A tyrosine on a loop, beside a helical stretch rich in lysines, marks this site on the C-terminal domain of the bacterial protein colicin D. The starting design is a helical minibinder of 69 residues. Every structure and every change in binding here is computed by a model, and none is measured.

Target sequence: MGAEGVFSKVAPATTKQLQKKFKHAEDFGVAGNYSPDNVKKFNLAVQNHLNAPGVKEISGTYRGSPVTFHTDASTGLTVIQNPNGSFLSGWKLNPQQLHHVLKDGKL

Starting binder sequence: NEEERRARIIELIRLIIEAVIEYIQLRIAYRRARRRGDPEAARTARRQARQVRNRIIYLIRELRAALAQ

The two are predicted to dock like this:
């Protein structure tokens, strides 16, 4: 066990992945159109979500592949993290998706 | 250098094609949500499609700049 991640949670995200997933940015409170500045705001919102009160870490699968879900059960807002810790995707889950993640860890 | 420029141009073209495919898929999702009477899903699909369209426009501008160098 390294000391990394013991007191902070991060999901490092490449610019390319954030650009690809920007269609979800409004769910994280990032208003406005796609732009490099709003991609940076999206990244900050994703990282803040990992450390927000009430967000649960759930080990599970996404399309059959292992991931960690970081889910706020009250809103459905979720960040999905690869096994290596990097940002994969995220959005506000609909009620059926939220139920599956909370019950079975599957999306 | 020219090798890096060519690699960037190829990558931009790939990203644009992927985004256009995604845009089409979201337009289809919008129409399906409208047909089944699901206005929240329709609004979500429309919002996401708009963001993908804006990304396509940005990528085309980047491609034009790379081609002009």
């Amino acid at each position: 066990m390294g000391a990394e991640g013991v007191f902070s949670k991060v999901a490092p995200a490449t610019t390319k992945q954030l650009q690809k997933k920007f269609k979800h940015a409004e769910d994280f409170g990032v208003a406005g159109n796609y732009s490099p500045d709003n991609v940076k705001k999206f990244n900050l919102a994703v990282q803040n979500h990992l450390n927000a009160p009430g967000v649960k870490e759930i080990s599970g699968t996404y399309r059959g592949s292992p991931v960690t879900f970081h889910t706020d059960a009250s809103t459905g807002l979720t960040v999905i993290q690869n096994p290596n810790g990097s940002f994969l995707s995220g959005w506000k889950l609909n009620p059926q998706q939220l139920h599956h993640v909370l019950k079975d860890g599957k999306l | 250098n020219e090798e890096e420029r060519r690699a960037r141009i190829i990558e931009l073209i790939r990203l644009i094609i992927e985004a256009v495919i995604e845009y089409i898929q979201l337009r289809i999702a919008y129409r399906r949500a409208r047909r089944r009477g699901d206005p929240e899903a329709a609004r979500t699909a429309r919002r996401q499609a708009r963001q993908v369209r804006n990304r396509i426009i940005y990528l085309i501008r980047e491609l034009r700049a790379a081609l002009a160098q």

In the binder's first helix, Glu18 makes no steady contact. In its second, Arg50 grazes target Asn33, and Tyr58 rests on target Tyr34 and Pro36. Do Glu18→Gln, Arg50→His and Tyr58→Gln together hurt binding?

Prediction: Yes, badly. The model cannot place this variant with confidence. Losing the aromatic ring may matter, but the mutations cannot be judged separately.

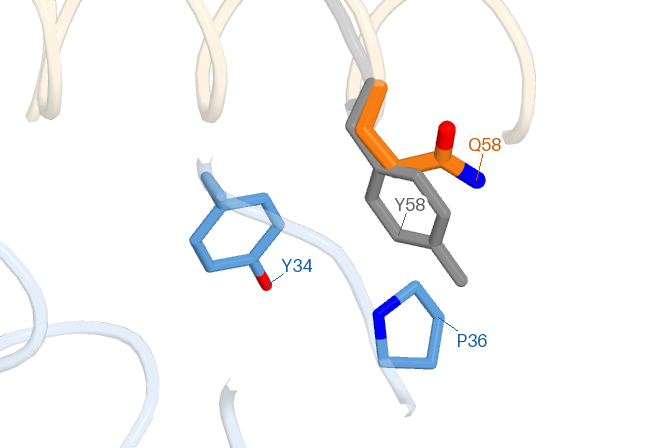
Tyr58→Gln, overlaid on the earlier pose near target Tyr34 and Pro36, with the old side chain gray, the new one orange and target residues blue. These views use one predicted model apiece and draw its polar contacts as dashes; the description keeps to bonds found in a majority of the models.

Binder Glu11, in the first helix, forms a salt bridge with target Lys16. In the second, Gln51 packs against target Phe22, Lys23 and Asn33 and hydrogen-bonds to the backbone of Gly32 and Tyr34, while Arg55 lies against target Gln19 and Tyr34. If we swap in Glu11→Asp, Gln51→Leu and Arg55→Asn, does the binder hold on any differently?

Prediction: Yes, it loses hold. No reliable pose emerges. Leucine cannot make glutamine's side-chain hydrogen bonds, though the two shortened residues could also contribute.

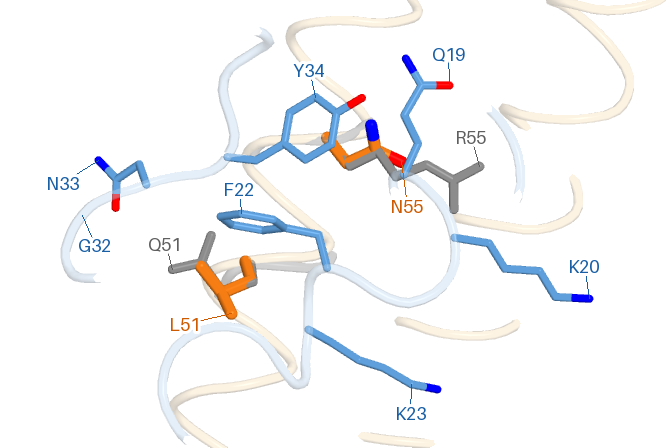
Gln51→Leu and Arg55→Asn, overlaid on the earlier pose near target Gln19, Phe22, Lys23 and Tyr34.

Does Arg55→Ile alone, replacing the arginine that touches target Gln19 and Tyr34, reduce affinity?

Prediction: Yes, it reduces it, and the binder's placement becomes uncertain. A short, branched hydrocarbon may lack the reach and polarity this spot needs.

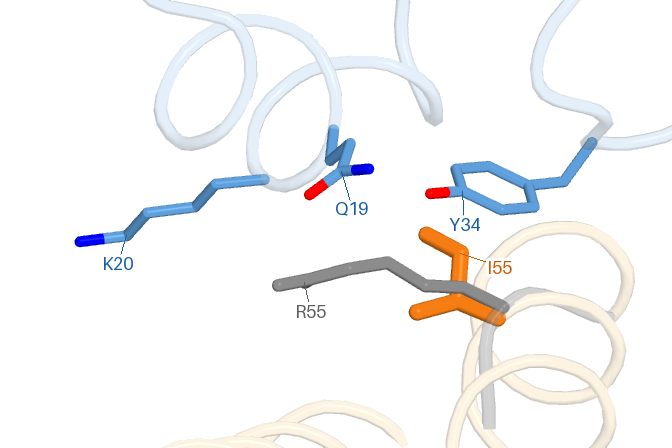
Arg55→Ile, overlaid on the earlier pose near target Gln19, Lys20 and Tyr34.

Binder Arg47, in the second helix, leans on target Glu26 and forms salt bridges with it and Asp27. Does Arg47→His hurt binding?

Prediction: Yes, it does. The model finds no trustworthy arrangement. Histidine is shorter and mostly neutral, so it probably serves this acidic patch poorly.

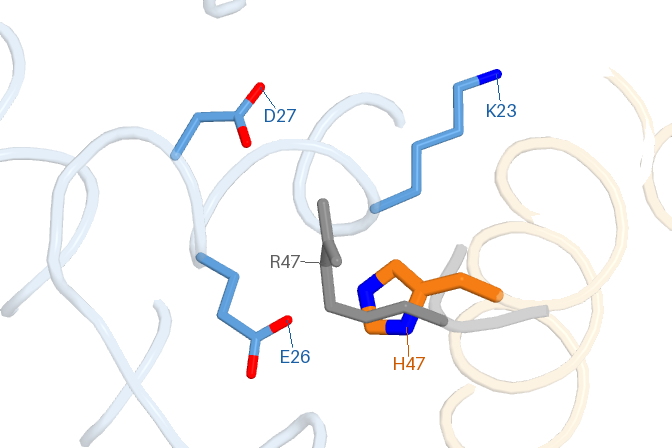
Arg47→His beside target Lys23, Glu26 and Asp27.

If Arg55→Gln goes in against target Gln19 and Tyr34, does the binder's grip change?

Prediction: Not really; it is about the same. The glutamine still packs on Tyr34 and hydrogen-bonds to the backbone of Gln19, suggesting that a long polar side chain can serve without a charge. The starting design remains the best design so far.

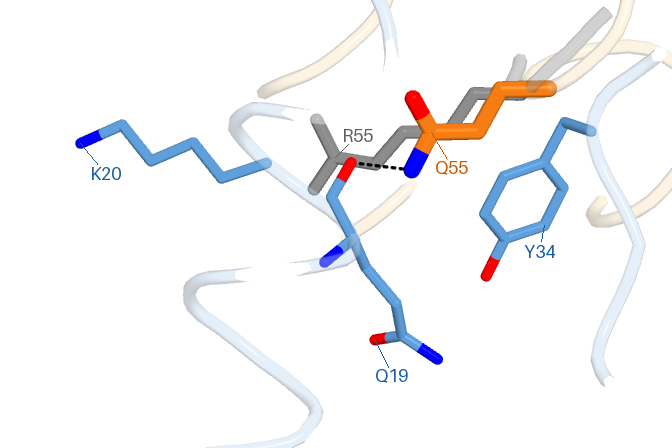
Arg55→Gln beside target Gln19, Lys20 and Tyr34.

Binder Gln51 links the target's helix, at Phe22 and Lys23, to the loop backbone at Gly32 and Tyr34. Does Gln51→His lower affinity?

Prediction: Yes, it lowers it. No dependable pose is found. A rigid ring may be unable to reproduce the hydrogen bonds of glutamine's flexible amide.

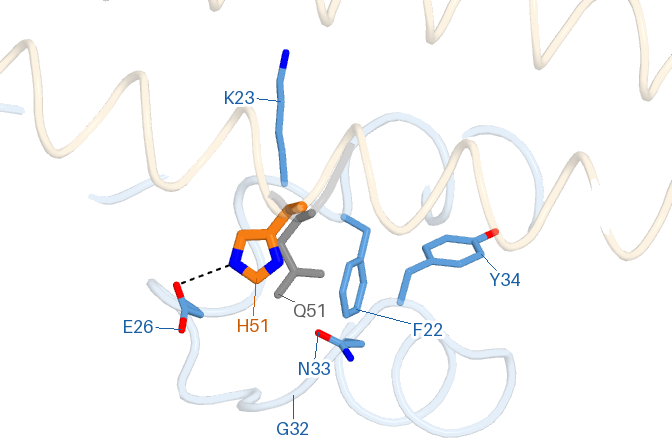
Gln51→His among target Phe22, Lys23, Glu26, Gly32 and Tyr34.

Binder Glu11 pairs with target Lys16, and Arg47 with target Glu26 and Asp27. Asn54, in the second helix, packs against and hydrogen-bonds to target Asn33. Do Glu11→Pro, Arg47→Lys and Asn54→Ala harm binding?

Prediction: Yes, severely, and the model cannot settle on a complex. Proline tends to disrupt helices and alanine's side chain cannot hydrogen-bond, so this round says little about the lysine alone.

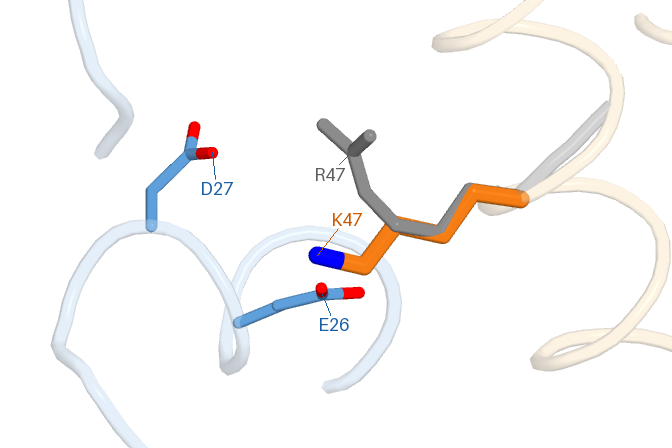
Arg47→Lys, overlaid on the earlier pose near target Glu26 and Asp27.

Binder Arg50 brushes target Asn33, while Arg55 and Tyr58 both touch target Tyr34, along with Gln19 and Pro36 respectively. With Arg50→Asn, Arg55→Leu and Tyr58→Ser swapped in, does the binder hold on differently?

Prediction: Yes, its hold weakens. The pose is uncertain. Smaller side chains may leave Tyr34 less covered, though no single mutation can be blamed.

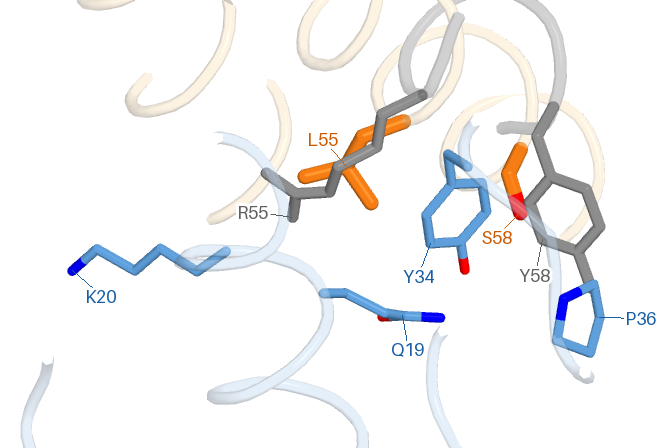
Arg55→Leu and Tyr58→Ser near target Gln19, Tyr34 and Pro36.

Binder Leu15, a helical turn beyond Glu11, has no lasting contact with the target. Does Leu15→Asp reduce affinity?

Prediction: No, it raises it greatly. The aspartate packs against target Lys16 and forms a salt bridge with it. The gain likely comes from putting a negative charge within reach of that lysine. This becomes the best design so far, and Asp15 is carried forward.

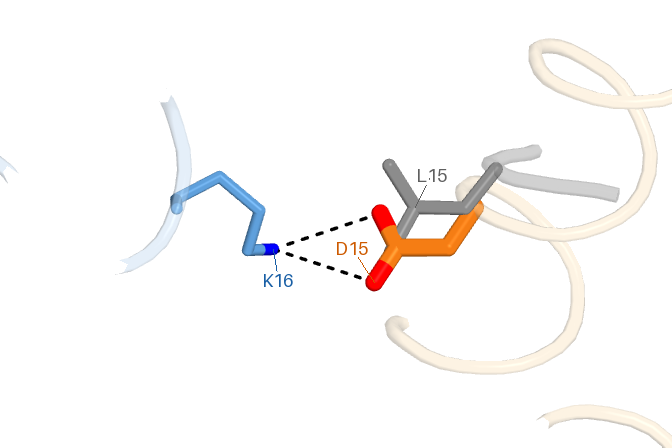
Leu15→Asp beside target Lys16.

Binder Glu11 still pairs with target Lys16, Gln51 touches Phe22 and Lys23 and bonds to the loop backbone, and Asn54 hydrogen-bonds to Asn33. Do Glu11→Ala, Gln51→His and Asn54→Asp hurt binding?

Prediction: Yes, by a wide margin. Ala11 loses the salt bridge, and Asp54 touches Asn33 without the hydrogen bond. His51 packs on target Lys23 and Glu26 and bonds to Glu26, abandoning the loop backbone. That fits histidine's earlier result, though any of these losses could contribute.

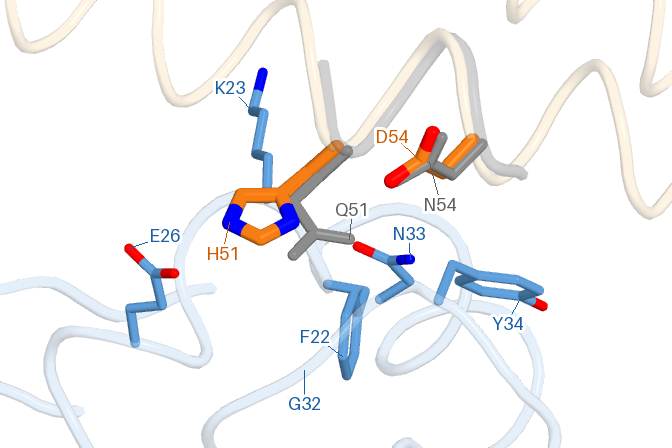
Gln51→His and Asn54→Asp near target Lys23, Glu26, Asn33 and Tyr34.

What if Glu11→Gly, Gln51→Arg and Arg55→His replace the binder's partners for target Lys16, the loop backbone, and Gln19 and Tyr34, respectively? Does its hold change?

Prediction: Yes, it loses much of its hold. The model offers no convincing placement. Glycine removes a charge and can loosen a helix, and arginine may be unwelcome beside target Lys23, but the effects are entangled.

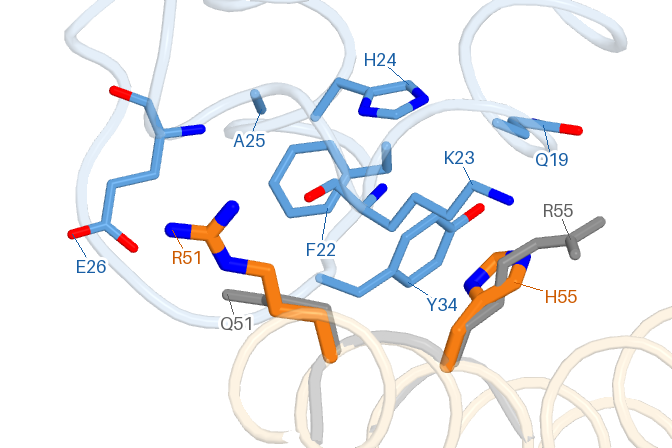
Gln51→Arg and Arg55→His, overlaid on the earlier pose near target Gln19, Lys23, Glu26 and Tyr34.

Binder Tyr58 lies across target Tyr34 and Pro36. Does Tyr58→Glu cut affinity?

Prediction: Yes, sharply. Glutamate touches Tyr34 but not Pro36. Elsewhere, binder Asn54 stops packing on target Asn33, and Arg55 picks up target Lys20. A charged side chain is probably a poor substitute for a broad aromatic face against these rings.

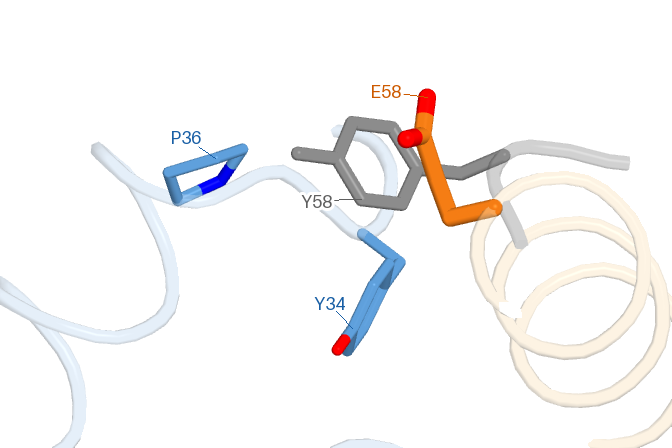
Tyr58→Glu beside target Tyr34 and Pro36.

Binder Glu22, in the first helix, packs against target Lys23 and forms a salt bridge with it. Does Glu22→Asp hurt binding?

Prediction: No, it helps. Aspartate makes the same contacts, so they do not explain the gain; perhaps the shorter side chain gives up less freedom on pairing. Asp22 joins Asp15 in the best design so far.

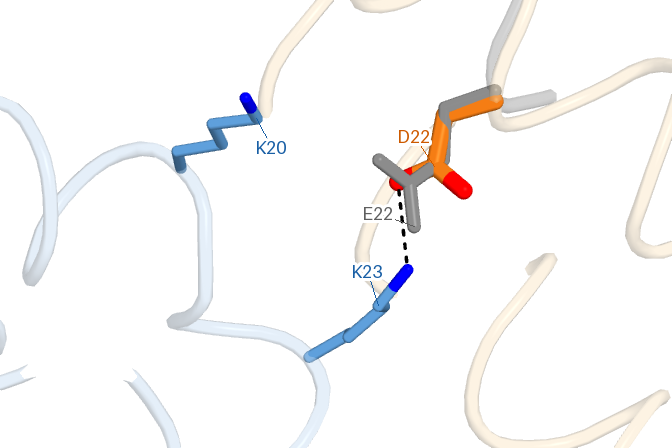
Glu22→Asp beside target Lys20 and Lys23.

If Asp22→Gln replaces that acidic partner of target Lys23, does the binder hold on any differently?

Prediction: Yes, far more weakly. The salt bridge disappears, and the glutamine bonds to the backbone of target Lys20 instead. Binder Gln51 shifts its packing from Lys23 to Asn33, and Arg55 loses a hydrogen bond it had acquired to the backbone of target Gln19. Since both acids outperform the amide, negative charge appears to matter here.

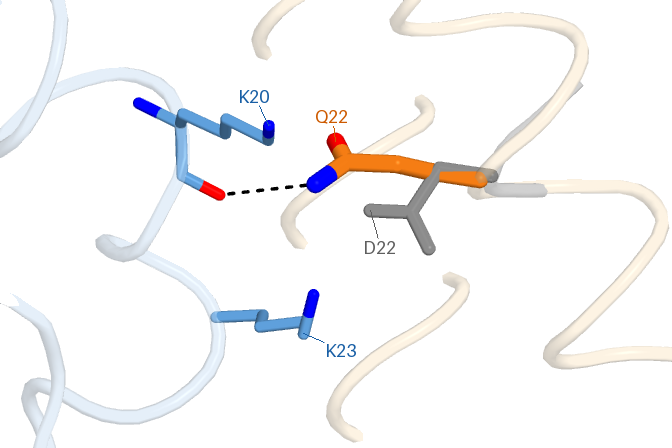
Asp22→Gln beside target Lys20 and Lys23.

Does Tyr58→His, which changes the ring resting on target Tyr34 and Pro36, reduce affinity?

Prediction: Yes, it reduces it. Histidine keeps Tyr34 but misses Pro36, while binder Gln51 gains contact with target Asn33. Like glutamate, the smaller ring seems unable to span both residues.

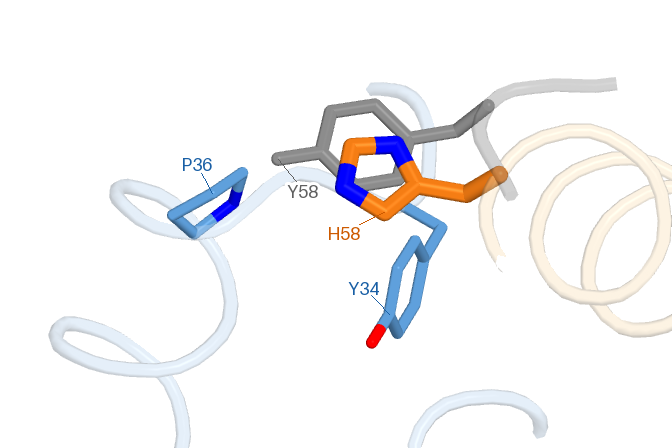
Tyr58→His beside target Tyr34 and Pro36.

Binder Asn1, at the chain's tip, has no steady contact. Gln48, in the second helix, packs on target Lys23, and Asn54 hydrogen-bonds to target Asn33. Do Asn1→Ser, Gln48→Leu and Asn54→His impair binding?

Prediction: No, they improve it. Leu48 packs against both Lys23 and His24, His54 rests on Asn33 without the hydrogen bond, and Ser1 makes no steady contact. Binder Asp22 and Gln51 stop packing on target Lys23 and Phe22, respectively. Leucine's wider nonpolar contact is a plausible cause, but it is not tested alone. All three mutations enter the best design so far.

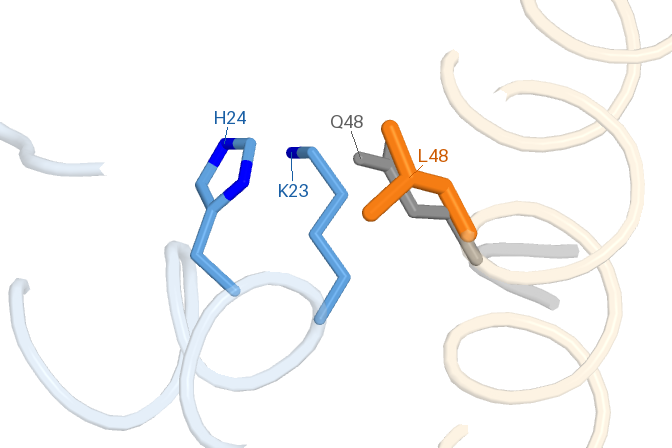
Gln48→Leu beside target Lys23 and His24.

Binder Arg55 now packs on target Gln19 and Tyr34 and hydrogen-bonds to the Gln19 backbone. With Arg55→Ala swapped in, is the grip any different?

Prediction: Yes, it loosens. Alanine touches only Tyr34. Together with the isoleucine and glutamine results, this suggests that reaching Gln19 with a polar group is worthwhile.

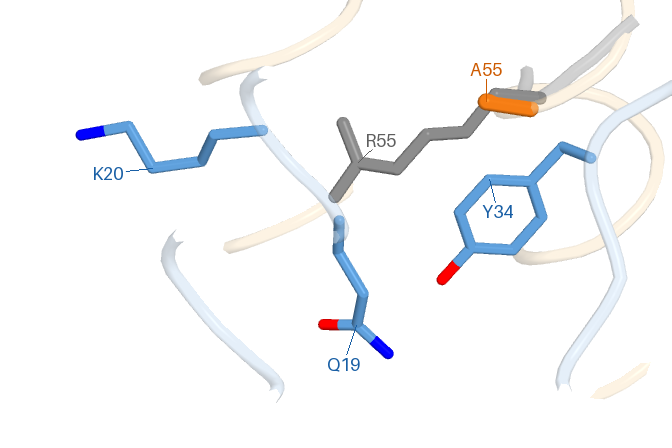
Arg55→Ala beside target Gln19, Lys20 and Tyr34.

The best design overall carries Asn1→Ser, Leu15→Asp, Glu22→Asp, Gln48→Leu and Asn54→His. Its interface is modelled with confidence, and it is predicted to bind far better than the starting design.

Final binder sequence: SEEERRARIIELIRDIIEAVIDYIQLRIAYRRARRRGDPEAARTARRLARQVRHRIIYLIRELRAALAQ

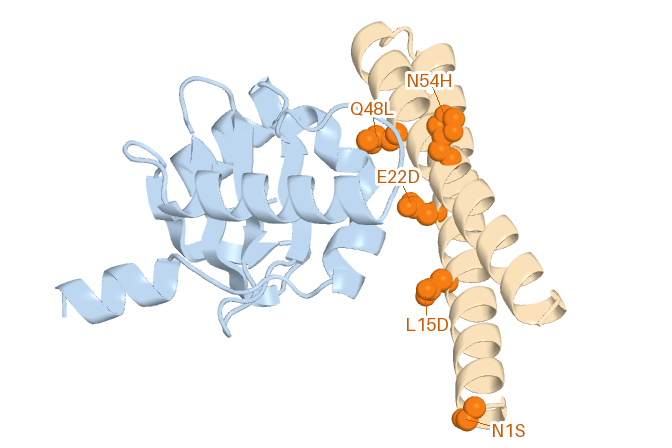
The whole final complex, with the target pale blue, the binder pale orange and side chains that differ from the start as orange spheres.

What does this target want from a binder? The predictions favor acids along the first helix: Glu11 and especially Asp15 for target Lys16, and aspartate over glutamate at position 22 for target Lys23. On the second helix, they favor Arg47 facing target Asp27, Gln51 hydrogen-bonding to the loop at Gly32 and Asn33, a long polar arginine or glutamine at 55 reaching Gln19, and Tyr58 covering Tyr34 and Pro36. Binder Leu48 and Val52 supply nonpolar packing on target Lys23, and His54 rests on Asn33, although Leu48 and His54 are supported only as part of a group and Val52 is never varied.

The predictions argue against a neutral amide at binder position 22, histidine at 47 or 51, short nonpolar side chains at 55, and smaller or charged replacements for Tyr58.